# An antibody Fv against a bacterial stress protein

The starting design was an antibody Fv of 226 residues, set against two acidic loops of a bacterial stress protein and the strands and helix beside them. All structures and outcomes described here were computed, and experiments might show something different.

Target sequence: MVEPEVTSEEMKKEEKELLRHMVIFKFKDDASEEAVARLNDSFNDLPNHIPVIKDFEWGLNDSPESFDQDFTHCYMITFHSEKDRDSVYTPHPKHQEFVASLQPHLGKVFVVDYWAK

Starting design: VH: QVQLVQSGAEVKKPGASVKVSCKAFGYGITYRIMHWVRQAPGQGLEWVGWIKIWMDKTNYAQKFQGRVTMTRDTSISTAYMELSRLRSDDTAVYYCARNSDDNPAKMIWGQGTMVTVSS VL: DIQMTQSPSSVSASVGDRVTIACRASESIFDFLNWYQQRPGKAPQLLIYAADNLESGVPSRFSGSGSGTDFTLTINSLQPEDFATYYCQQYKIKVLTFGGGTKLEIK

Computed backbone of the complex, before any changes:
């Protein structure tokens, strides 16, 4: 009945601790539009299977500047801890399935992780 | 090895439209930016606009706004530039150009399409 | 938009000469600057990228320098095949702009 109680200060700390996992793709020129759409849908579906994903957003690259190395698809995934990312998200079967389906179509990837300030 | 092959020369009267095609051989164009650049006889290079093919978004130089339309058909790896309400000062060679696979600085250019507008 | 000012508009030189062409951007473009060579009736061909990197197959007599707003193309010991028009082009932003060109003519 009663859940383990998290103190008010621990709840506020967890909400302030935002670990951003930024993932940016450029697909191979020969990647089909249907395959990329399915990959995008699959990535967007991960939050429904992986509860440690506290926030998920994505978009197409609309940068007017050439600092973007021609990446096209941008994703931001938010966790509250390294343990959630490293021990739950990374090994999760749904994440692993996504990575496997992505591999044949991926031209390059850029990944940055940081604690939001 | 990507090659860009453009449609043939066009002779048009003022007020007409022209549509130039640019077909990529070797690879698809879906995840690329295609630029269009023109060069009037004896003049320098002038950027006309780009299309970000993966999002079907265009950006045109101000002087071409309302007269140019850039489109694509990814199923045949072809980009298009259409220029309407032609004037004699639109006489130029029109080039398509895209970034290379591994360096956005490096451009691959089509052979050019001469468009002549004369009354 | 970023304006590119190229000078001189033309230069006459002899085989063996050293020629310097200048290009100035209206705002900093860091090193996002290309140089092209164009022969009559042909598409421009990339000569130098990122201000000072020679494209594959380009002779070492060509060199580029500069960063920010001021850039230079230098051709040491001109050869007959170097008589062409040269353009600088910024790519710091995807709205591309070109210098006005420098026509290099045999004296």
């Amino acid at each position: 009945m009663v859940e383990p109680e998290v103190t008010s200060e621990e709840m506020k700390k967890e909400e302030k601790e935002l670990l951003r996992h930024m993932v940016i793709f450029k697909f191979k020129d020969d990647a089909s539009e249907e395959a990329v759409a399915r990959l995008n849908d699959s990535f967007n579906d991960l939050p429904n299977h992986i509860p440690v994903i506290k926030d998920f957003e994505w978009g197409l690259n609309d940068s007017p500047e050439s600092f973007d190395q021609d990446f096209t698809h941008c994703y931001m995934i938010t966790f509250h801890s390294e343990k959630d990312r490293d021990s739950v998200y990374t090994p999760h079967p749904k994440h692993q399935e996504f990575v496997a389906s992505l591999q044949p179509h991926l031209g390059k990837v850029f990944v940055v992780d940081y604690w939001a300030k | 090895q990507v090659q860009l092959v453009q449609s043939g020369a066009e002779v048009k009267k003022p007020g007409a439209s022209v549509k130039v095609s640019c077909k990529a051989f070797g690879y698809g164009i879906t995840y690329r930016i295609m630029h269009w650049v023109r060069q009037a006889p004896g003049q320098g290079l002038e950027w006309v606009g780009w299309i970000k093919i993966w999002m079907d978004k265009t950006n045109y130089a101000q002087k071409f706004q309302g007269r140019v339309t850039m489109t694509r058909d990814t199923s045949i790896s072809t980009a298009y530039m259409e220029l309407s309400r032609l004037r004699s000062d639109d006489t130029a060679v029109y080039y398509c150009a895209r970034n290379s696979d591994d360096n956005p600085a490096k451009m691959i250019w089509g052979q050019g399409t001469m468009v002549t507008v004369s009354s | 938009d970023i304006q590119m000012t190229q000078s001189p508009s033309s230069v006459s030189a002899s085989v063996g000469d050293r020629v310097t062409i200048a290009c100035r951007a209206s705002e900093s473009i860091f090193d996002f600057l290309n140089w092209y060579q164009q022969r009559p009736g042909k598409a421009p061909q990339l000569l130098i990228y990122a201000a000072d990197n020679l494209e594959s197959g380009v002779p070492s007599r060509f060199s580029g320098s500069g960063s920010g707003t001021d850039f230079t193309l230098t051709i040491n010991s001109l050869q007959p095949e170097d008589f062409a028009t040269y353009y600088c082009q910024q790519y710091k932003i995807k709205v591309l702009t070109f210098g006005g060109g420098t026509k290099l003519e045999i004296k």

The prefixes H: and L: mark the binder's heavy and light chains, and residues without a prefix belong to the target. Numbering is sequential along each chain and follows no antibody scheme.

CDR-H1 lay along the target loop from K28 to S32, with H:Y31 resting against F27, A31 and V36. Both H:R32 and, from CDR-H3, H:R98 formed salt bridges with D29. CDR-H2 covered L60 and T72 and offered two lysines to D62. The light chain followed the longer loop from S63 to D68, combining backbone hydrogen bonds, salt bridges and aromatic contacts with F67. Further along that loop, H:N99 hydrogen-bonded to D70.

Each trial was built on, and compared with, the best design up to that point, called the reference.

## The two acidic loops

Trial 1 combined H:Y27→K + L:Y91→L + L:I93→P, and the prediction placed it below the reference. H:Y27 had rested on D29, the backbone of L:Y91 had bonded to S66, and L:I93 had only grazed P64, E65 and S66. The variant could not be positioned reliably, so its contacts were unknown. Losing two aromatic rings or constraining CDR-L3 with proline might have been costly, but the effects could not be separated.

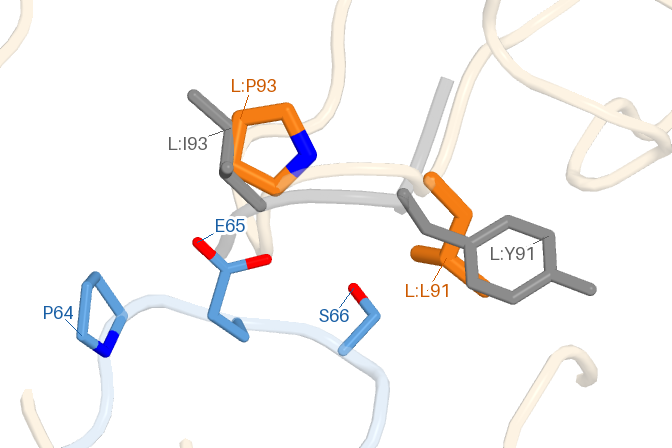
L:I93→P and L:Y91→L near P64, E65 and S66, with old side chains in gray, new ones in orange and target residues in blue. Each close-up shows one of several predicted models, with close polar atoms joined by dashes; the text counts only contacts that most of the models share.

Trial 2 made H:R32→Y, which was expected to weaken binding. The arginine had occupied a mixed environment, paired with D29 but close to the positive charge of K26. No dependable placement emerged for the tyrosine variant. A rigid, bulky ring may have fitted this polar spot poorly, although the trial could not distinguish that from the loss of the arginine. The starting design remained the reference.

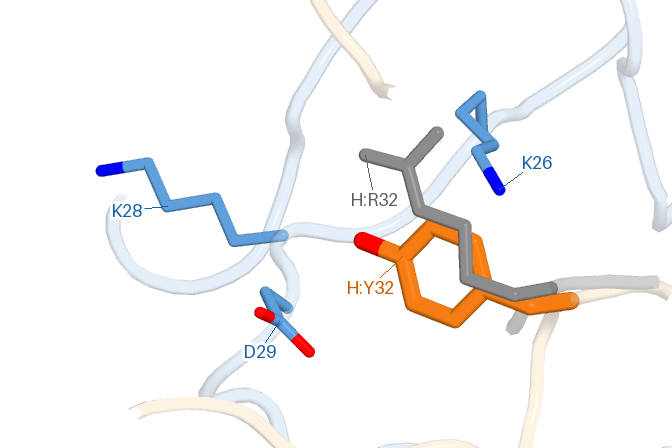
H:R32→Y beside target residues K26, K28 and D29.

## The strand surface under CDR-H2

Trial 3 introduced H:W54→Y, and computed affinity improved greatly over the reference. Tryptophan had lain against L60 and T72. Tyrosine kept both contacts and added a hydrogen bond to the backbone of N61. Its ring can cover a nonpolar patch while its hydroxyl reaches a polar group at the edge, a combination that plausibly explained the gain. This variant became the reference.

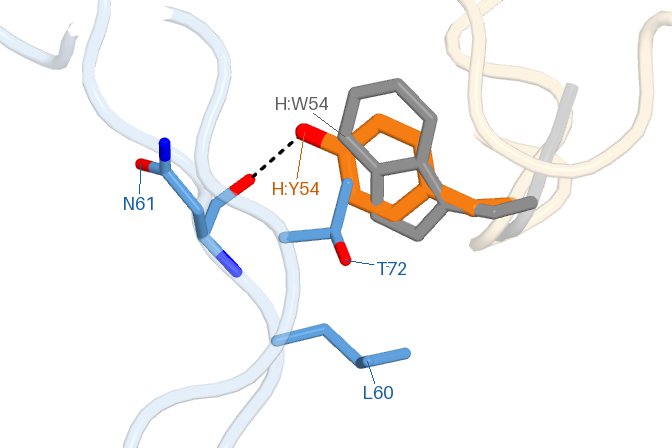
H:W54→Y with target residues L60, N61 and T72.

## Along CDR-H3 and CDR-L3

In trial 4, H:D101→E left predicted binding essentially where it was. The aspartate had sat near D29, acid beside acid. The longer glutamate leaned on D29 and bonded to its backbone, while its own backbone bonded to K26. The like charges were still close, however, which may have offset the added contacts. The replacement was not adopted.

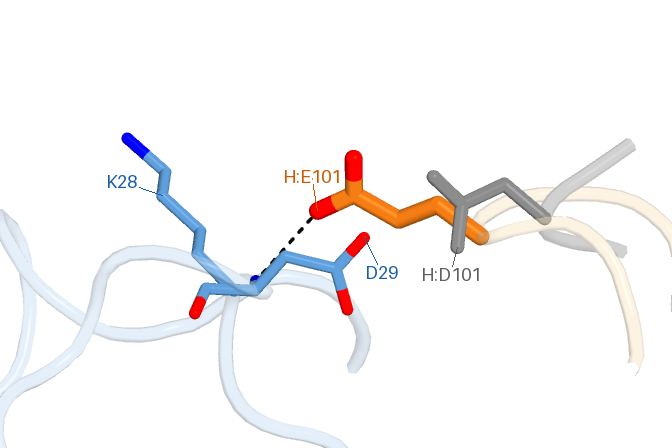
H:D101→E near target residues K28 and D29.

Trial 5 tested L:I93→T; modelled binding was preserved. Both residues made only glancing contact with P64, E65 and S66. Exchanging a nonpolar branched side chain for a smaller polar one apparently mattered little at so loose a contact, and the reference stayed as it was.

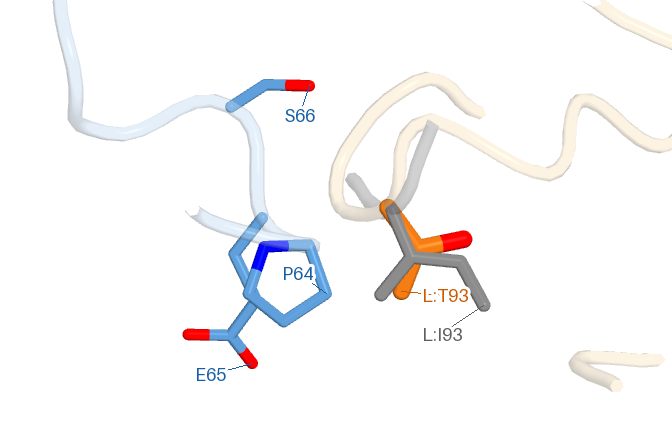
L:I93→T alongside target residues P64, E65 and S66.

Trial 6 made H:S100→N, which, per the model, probably left recognition intact. Serine and asparagine alike only brushed D70. The neighbouring H:N99 gained a packing contact with D70, but no clear benefit followed, and serine was retained.

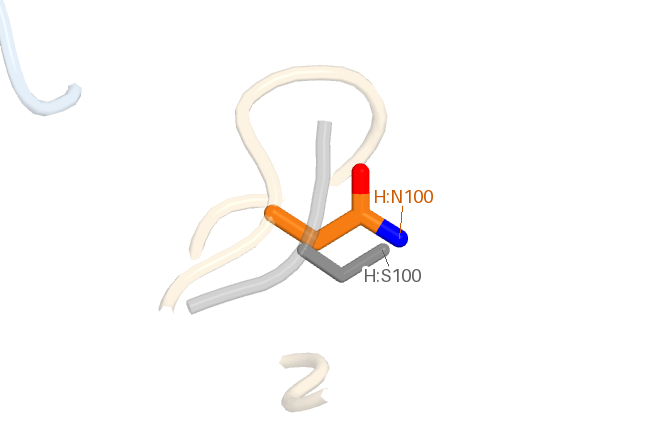
H:S100→N, with no target residue close enough to be drawn.

## The patch at F27, A31 and V36

Trial 7, H:Y31→N, was computed to stand level with the reference. Tyrosine had touched F27, A31 and V36 and bonded to the backbones of A31 and S32. Asparagine exchanged these contacts for a hydrogen bond to the backbone of K28. Elsewhere, H:G28 gained a main-chain bond with D29, and H:R72 formed a salt bridge with E33. These polar contacts may have compensated for the missing ring, but the reference kept its tyrosine.

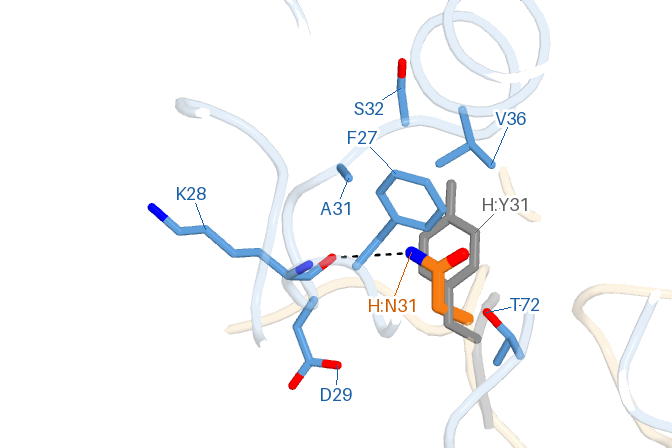
H:Y31→N among target residues including F27, K28, A31, S32 and V36.

Trial 8 tried H:Y31→R, and the expectation was weaker binding. Arginine still lay against F27 and bonded to the backbone of A31, but it lost the packing with A31 and V36 and the bond to S32. Unlike asparagine, it brought no new contacts elsewhere, and it was discarded. Together, the two trials suggested that giving up the ring's contacts carried a cost unless other interactions made up for them.

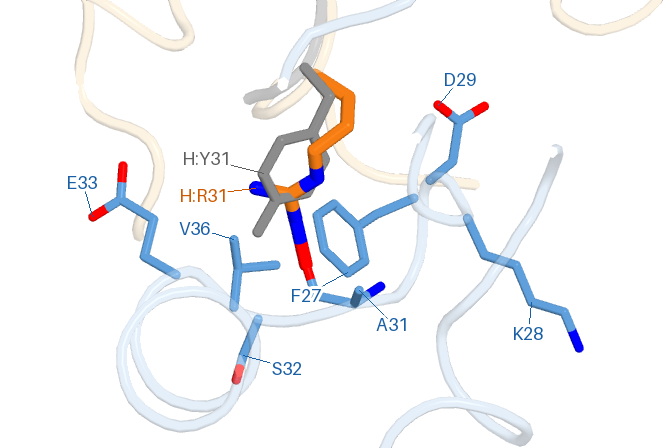
H:Y31→R among target residues including F27, A31, S32 and V36.

## Around D29, F67 and D70

Trial 9 combined H:R32→S + H:P104→L + L:F32→Y, and affinity in silico declined sharply relative to the reference. The original residues had supplied a salt bridge to D29, a slight touch on D70, and packing against S66 and F67, respectively. The variant had no trustworthy bound structure and was dropped. Removing proline could have reshaped CDR-H3, or the added hydroxyl could have crowded the light-chain contact, but no single cause could be assigned.

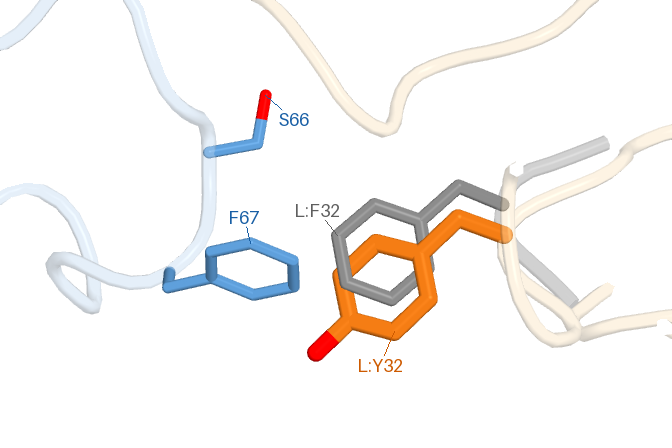
L:F32→Y beside target residues S66 and F67.

In trial 10, H:R32→S + H:N99→Y + L:I93→H pushed predicted binding steeply downward. Neither H:S32 nor H:Y99 held a stable contact with the target, so a salt bridge to D29 and the hydrogen bond to D70 both disappeared. L:H93 did settle against P64. Tyrosine may have been too large for the polar role of H:N99, although its share of the loss was not isolated. The set was not carried forward.

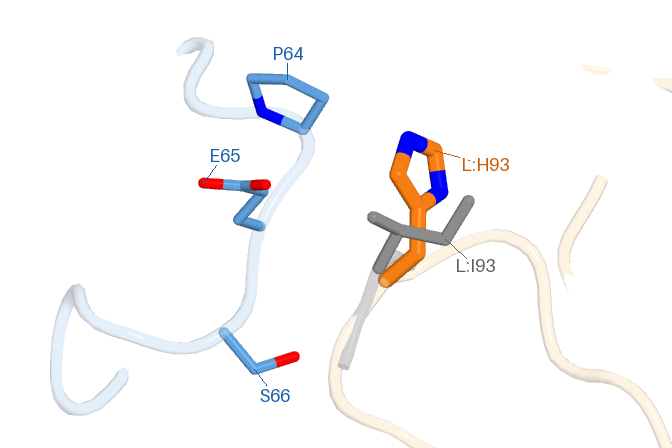
L:I93→H with target residues P64, E65 and S66.

## Along CDR-H1 and CDR-L1

Trial 11 made H:G28→R, which the prediction placed far below the reference. Glycine had scarcely met D29. Arginine skimmed the stretch from D29 to S32 without forming a salt bridge, and H:Y31 lost its contact with F27. Glycine takes little room and permits unusual backbone angles, so a large residue here may have disturbed the seating of CDR-H1. Glycine was kept.

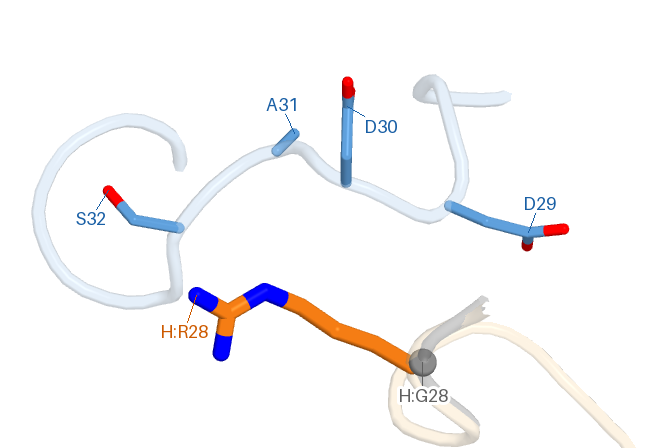
H:G28→R near target residues D29, D30, A31 and S32.

Trial 12, L:F30→L, was expected to leave binding about unchanged. Leucine rested against F67 as phenylalanine had, suggesting that this contact called for a hydrophobic surface more than for an aromatic ring. The reference retained phenylalanine.

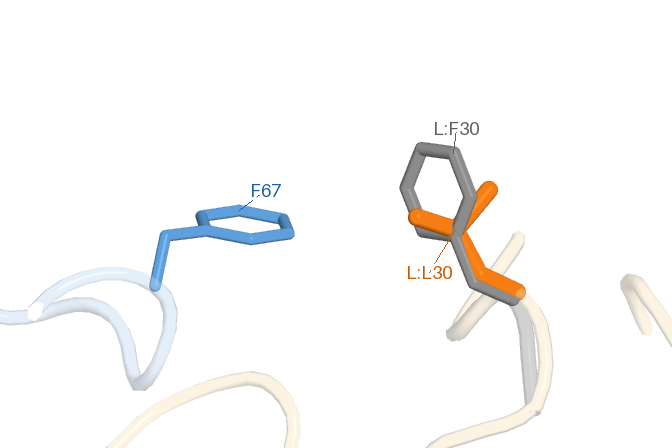
L:F30→L beside target residue F67.

Trial 13 introduced H:T30→S, and modelled affinity rose above that of the reference. Both residues lay against E33 and hydrogen-bonded to it, so the contacts did not explain the difference. Without the methyl group, the hydroxyl may have been freer to find a good orientation. H:S30 joined H:Y54 in the new reference.

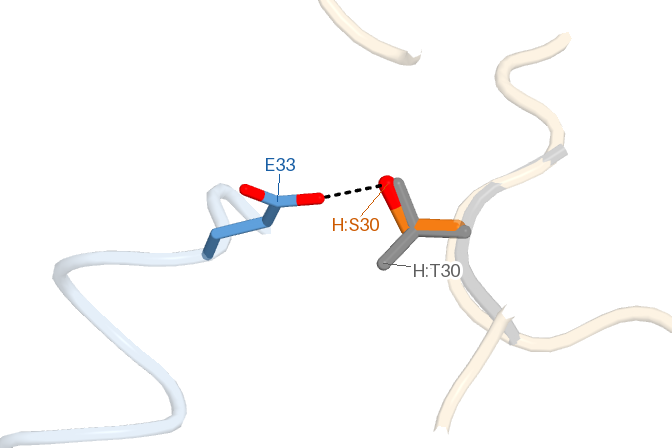
H:T30→S beside target residue E33.

In trial 14, H:G26→V moved predicted binding downward. Neither residue kept a steady hold on the target, so any explanation had to be indirect. Valine branches close to the backbone and may have restricted a bend that glycine allowed at the entrance to CDR-H1. The replacement was set aside.

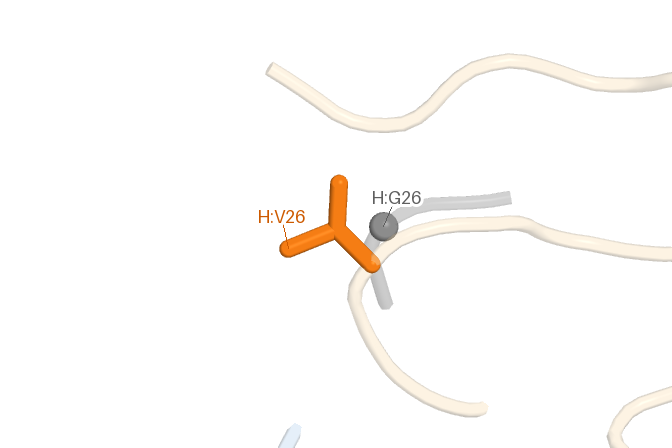
H:G26→V, with no target residue near enough to be shown.

## The charged contacts from D29 to D70

Trial 15 tested H:R32→S + H:D101→E + L:I93→T; computed binding was enhanced. H:S32 had no stable target contact, giving up the salt bridge with D29 but also removing a positive charge near K26. H:E101 lay against D29 and bonded to its backbone, though the two acids remained close, and L:T93 stayed at the fringe. Further away, L:K94 gained a salt bridge with D70 and lost its bonds to the backbones of S63 and E65, while H:K52 lost its salt bridge with D62. All three replacements entered the reference.

The glutamate and threonine had each been neutral alone in an earlier reference, whereas the serine had appeared only in combinations that fared far worse. One reading was that H:E101 helped to hold the D29 loop once the arginine was gone. Because H:R32→S was never tried alone, the credit belonged to the combination.

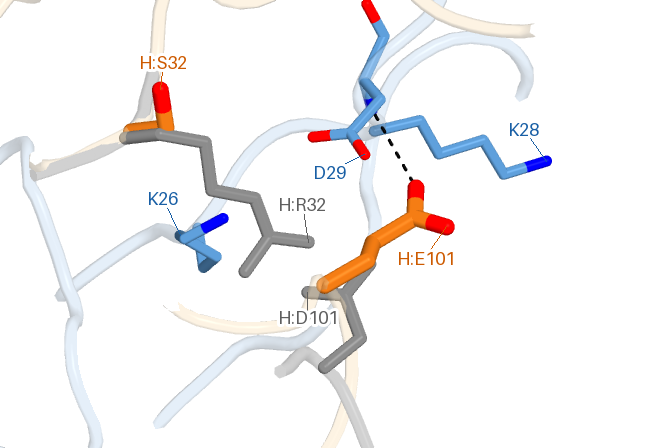
H:D101→E and H:R32→S near target residues K26, K28 and D29.

Trial 16 combined L:Y91→N + L:K92→N + L:K94→G, which the model indicated would severely impair recognition. L:K92 had paired with E65 and leaned on F67. L:K94 had paired with D68 and D70 and held P64 through packing and a main-chain bond. All these contacts vanished, although each new residue bonded to S66 through its backbone. Such bonds apparently could not substitute for the charges and long side chains, though the loss of the tyrosine may also have contributed. The reference was unchanged.

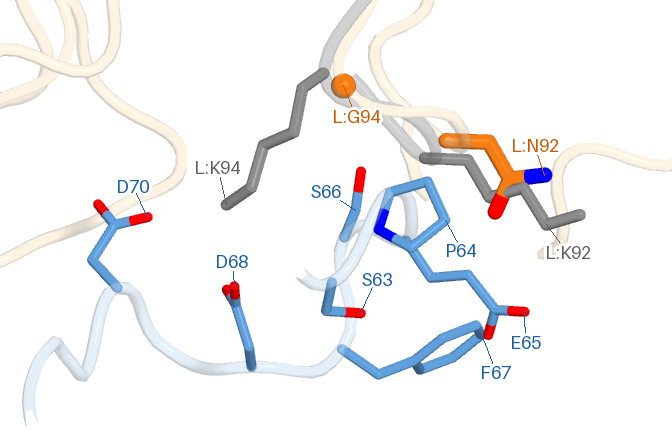
L:K94→G and L:K92→N along the target loop containing P64, E65, S66, F67, D68 and D70.

Trial 17 made H:N99→K, and the calculation put it far below the reference. Asparagine had both packed against D70 and hydrogen-bonded to it. Lysine formed a salt bridge there instead, while L:K94 lost its own bridge to D70 and returned to the backbones of S63 and E65. H:K52 regained its bridge with D62. The lysines at H:99 and L:94 may have competed for one carboxylate, and an exposed ion pair may have been worth less than the close fit of a neutral amide. Asparagine was retained.

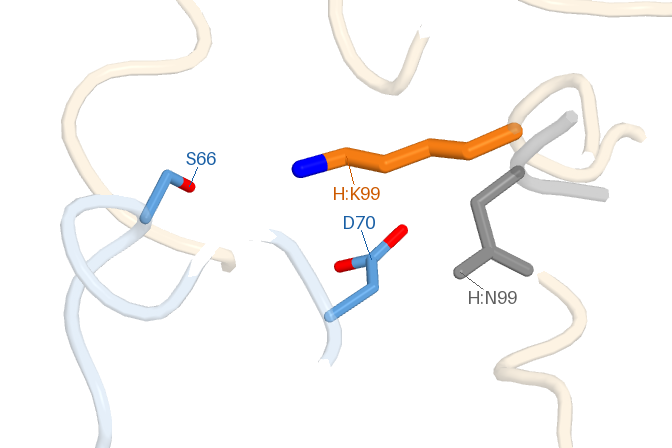
H:N99→K with target residues S66 and D70.

## The interface as a whole

The best design overall came from trial 15 and carried H:T30→S + H:R32→S + H:W54→Y + H:D101→E + L:I93→T. It was predicted to bind far better than the starting design, and its interface was modelled with confidence.

Final design: VH: QVQLVQSGAEVKKPGASVKVSCKAFGYGISYSIMHWVRQAPGQGLEWVGWIKIYMDKTNYAQKFQGRVTMTRDTSISTAYMELSRLRSDDTAVYYCARNSEDNPAKMIWGQGTMVTVSS VL: DIQMTQSPSSVSASVGDRVTIACRASESIFDFLNWYQQRPGKAPQLLIYAADNLESGVPSRFSGSGSGTDFTLTINSLQPEDFATYYCQQYKTKVLTFGGGTKLEIK

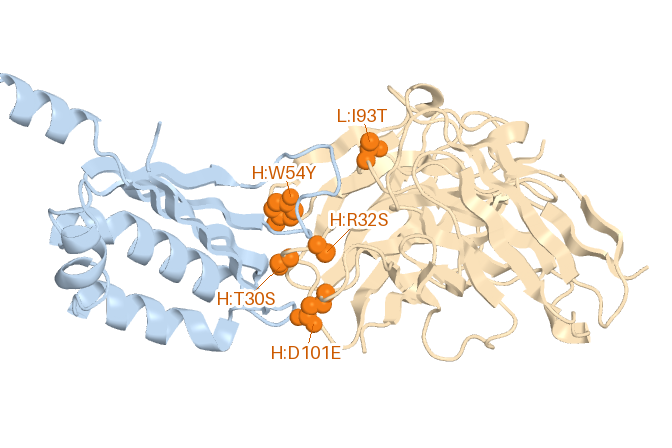
The whole final complex, with the target in pale blue, the binder in pale orange and the side chains that differ from the start as orange spheres.

On the strand surface, the predictions favored tyrosine at H:54, covering L60 and T72 while bonding to the backbone of N61. Near the shorter loop and helix, they favored a small hydroxyl at H:30 for E33, and either tyrosine or asparagine over arginine at H:31. D29 was held by H:Y27, H:R98, H:E101 and the backbone of H:G28. Serine at H:32 was favored only in company with H:E101 and L:T93.

Along the longer loop, the favored arrangement kept lysines at H:57, L:92 and L:94 opposite the acids, a compact neutral amide at H:99 against D70, and hydrophobic side chains at L:30 and L:32 around F67. Modest changes were tolerated at H:100, L:30 and L:93. The predictions weighed against larger residues in place of H:G26 and H:G28, tyrosine at H:32, and stripping CDR-L3 of its tyrosine and lysines together. Acidic as the site was, they also disfavored new positive charges at H:28, H:31 and H:99, where fit appeared to count for more than opposite charge.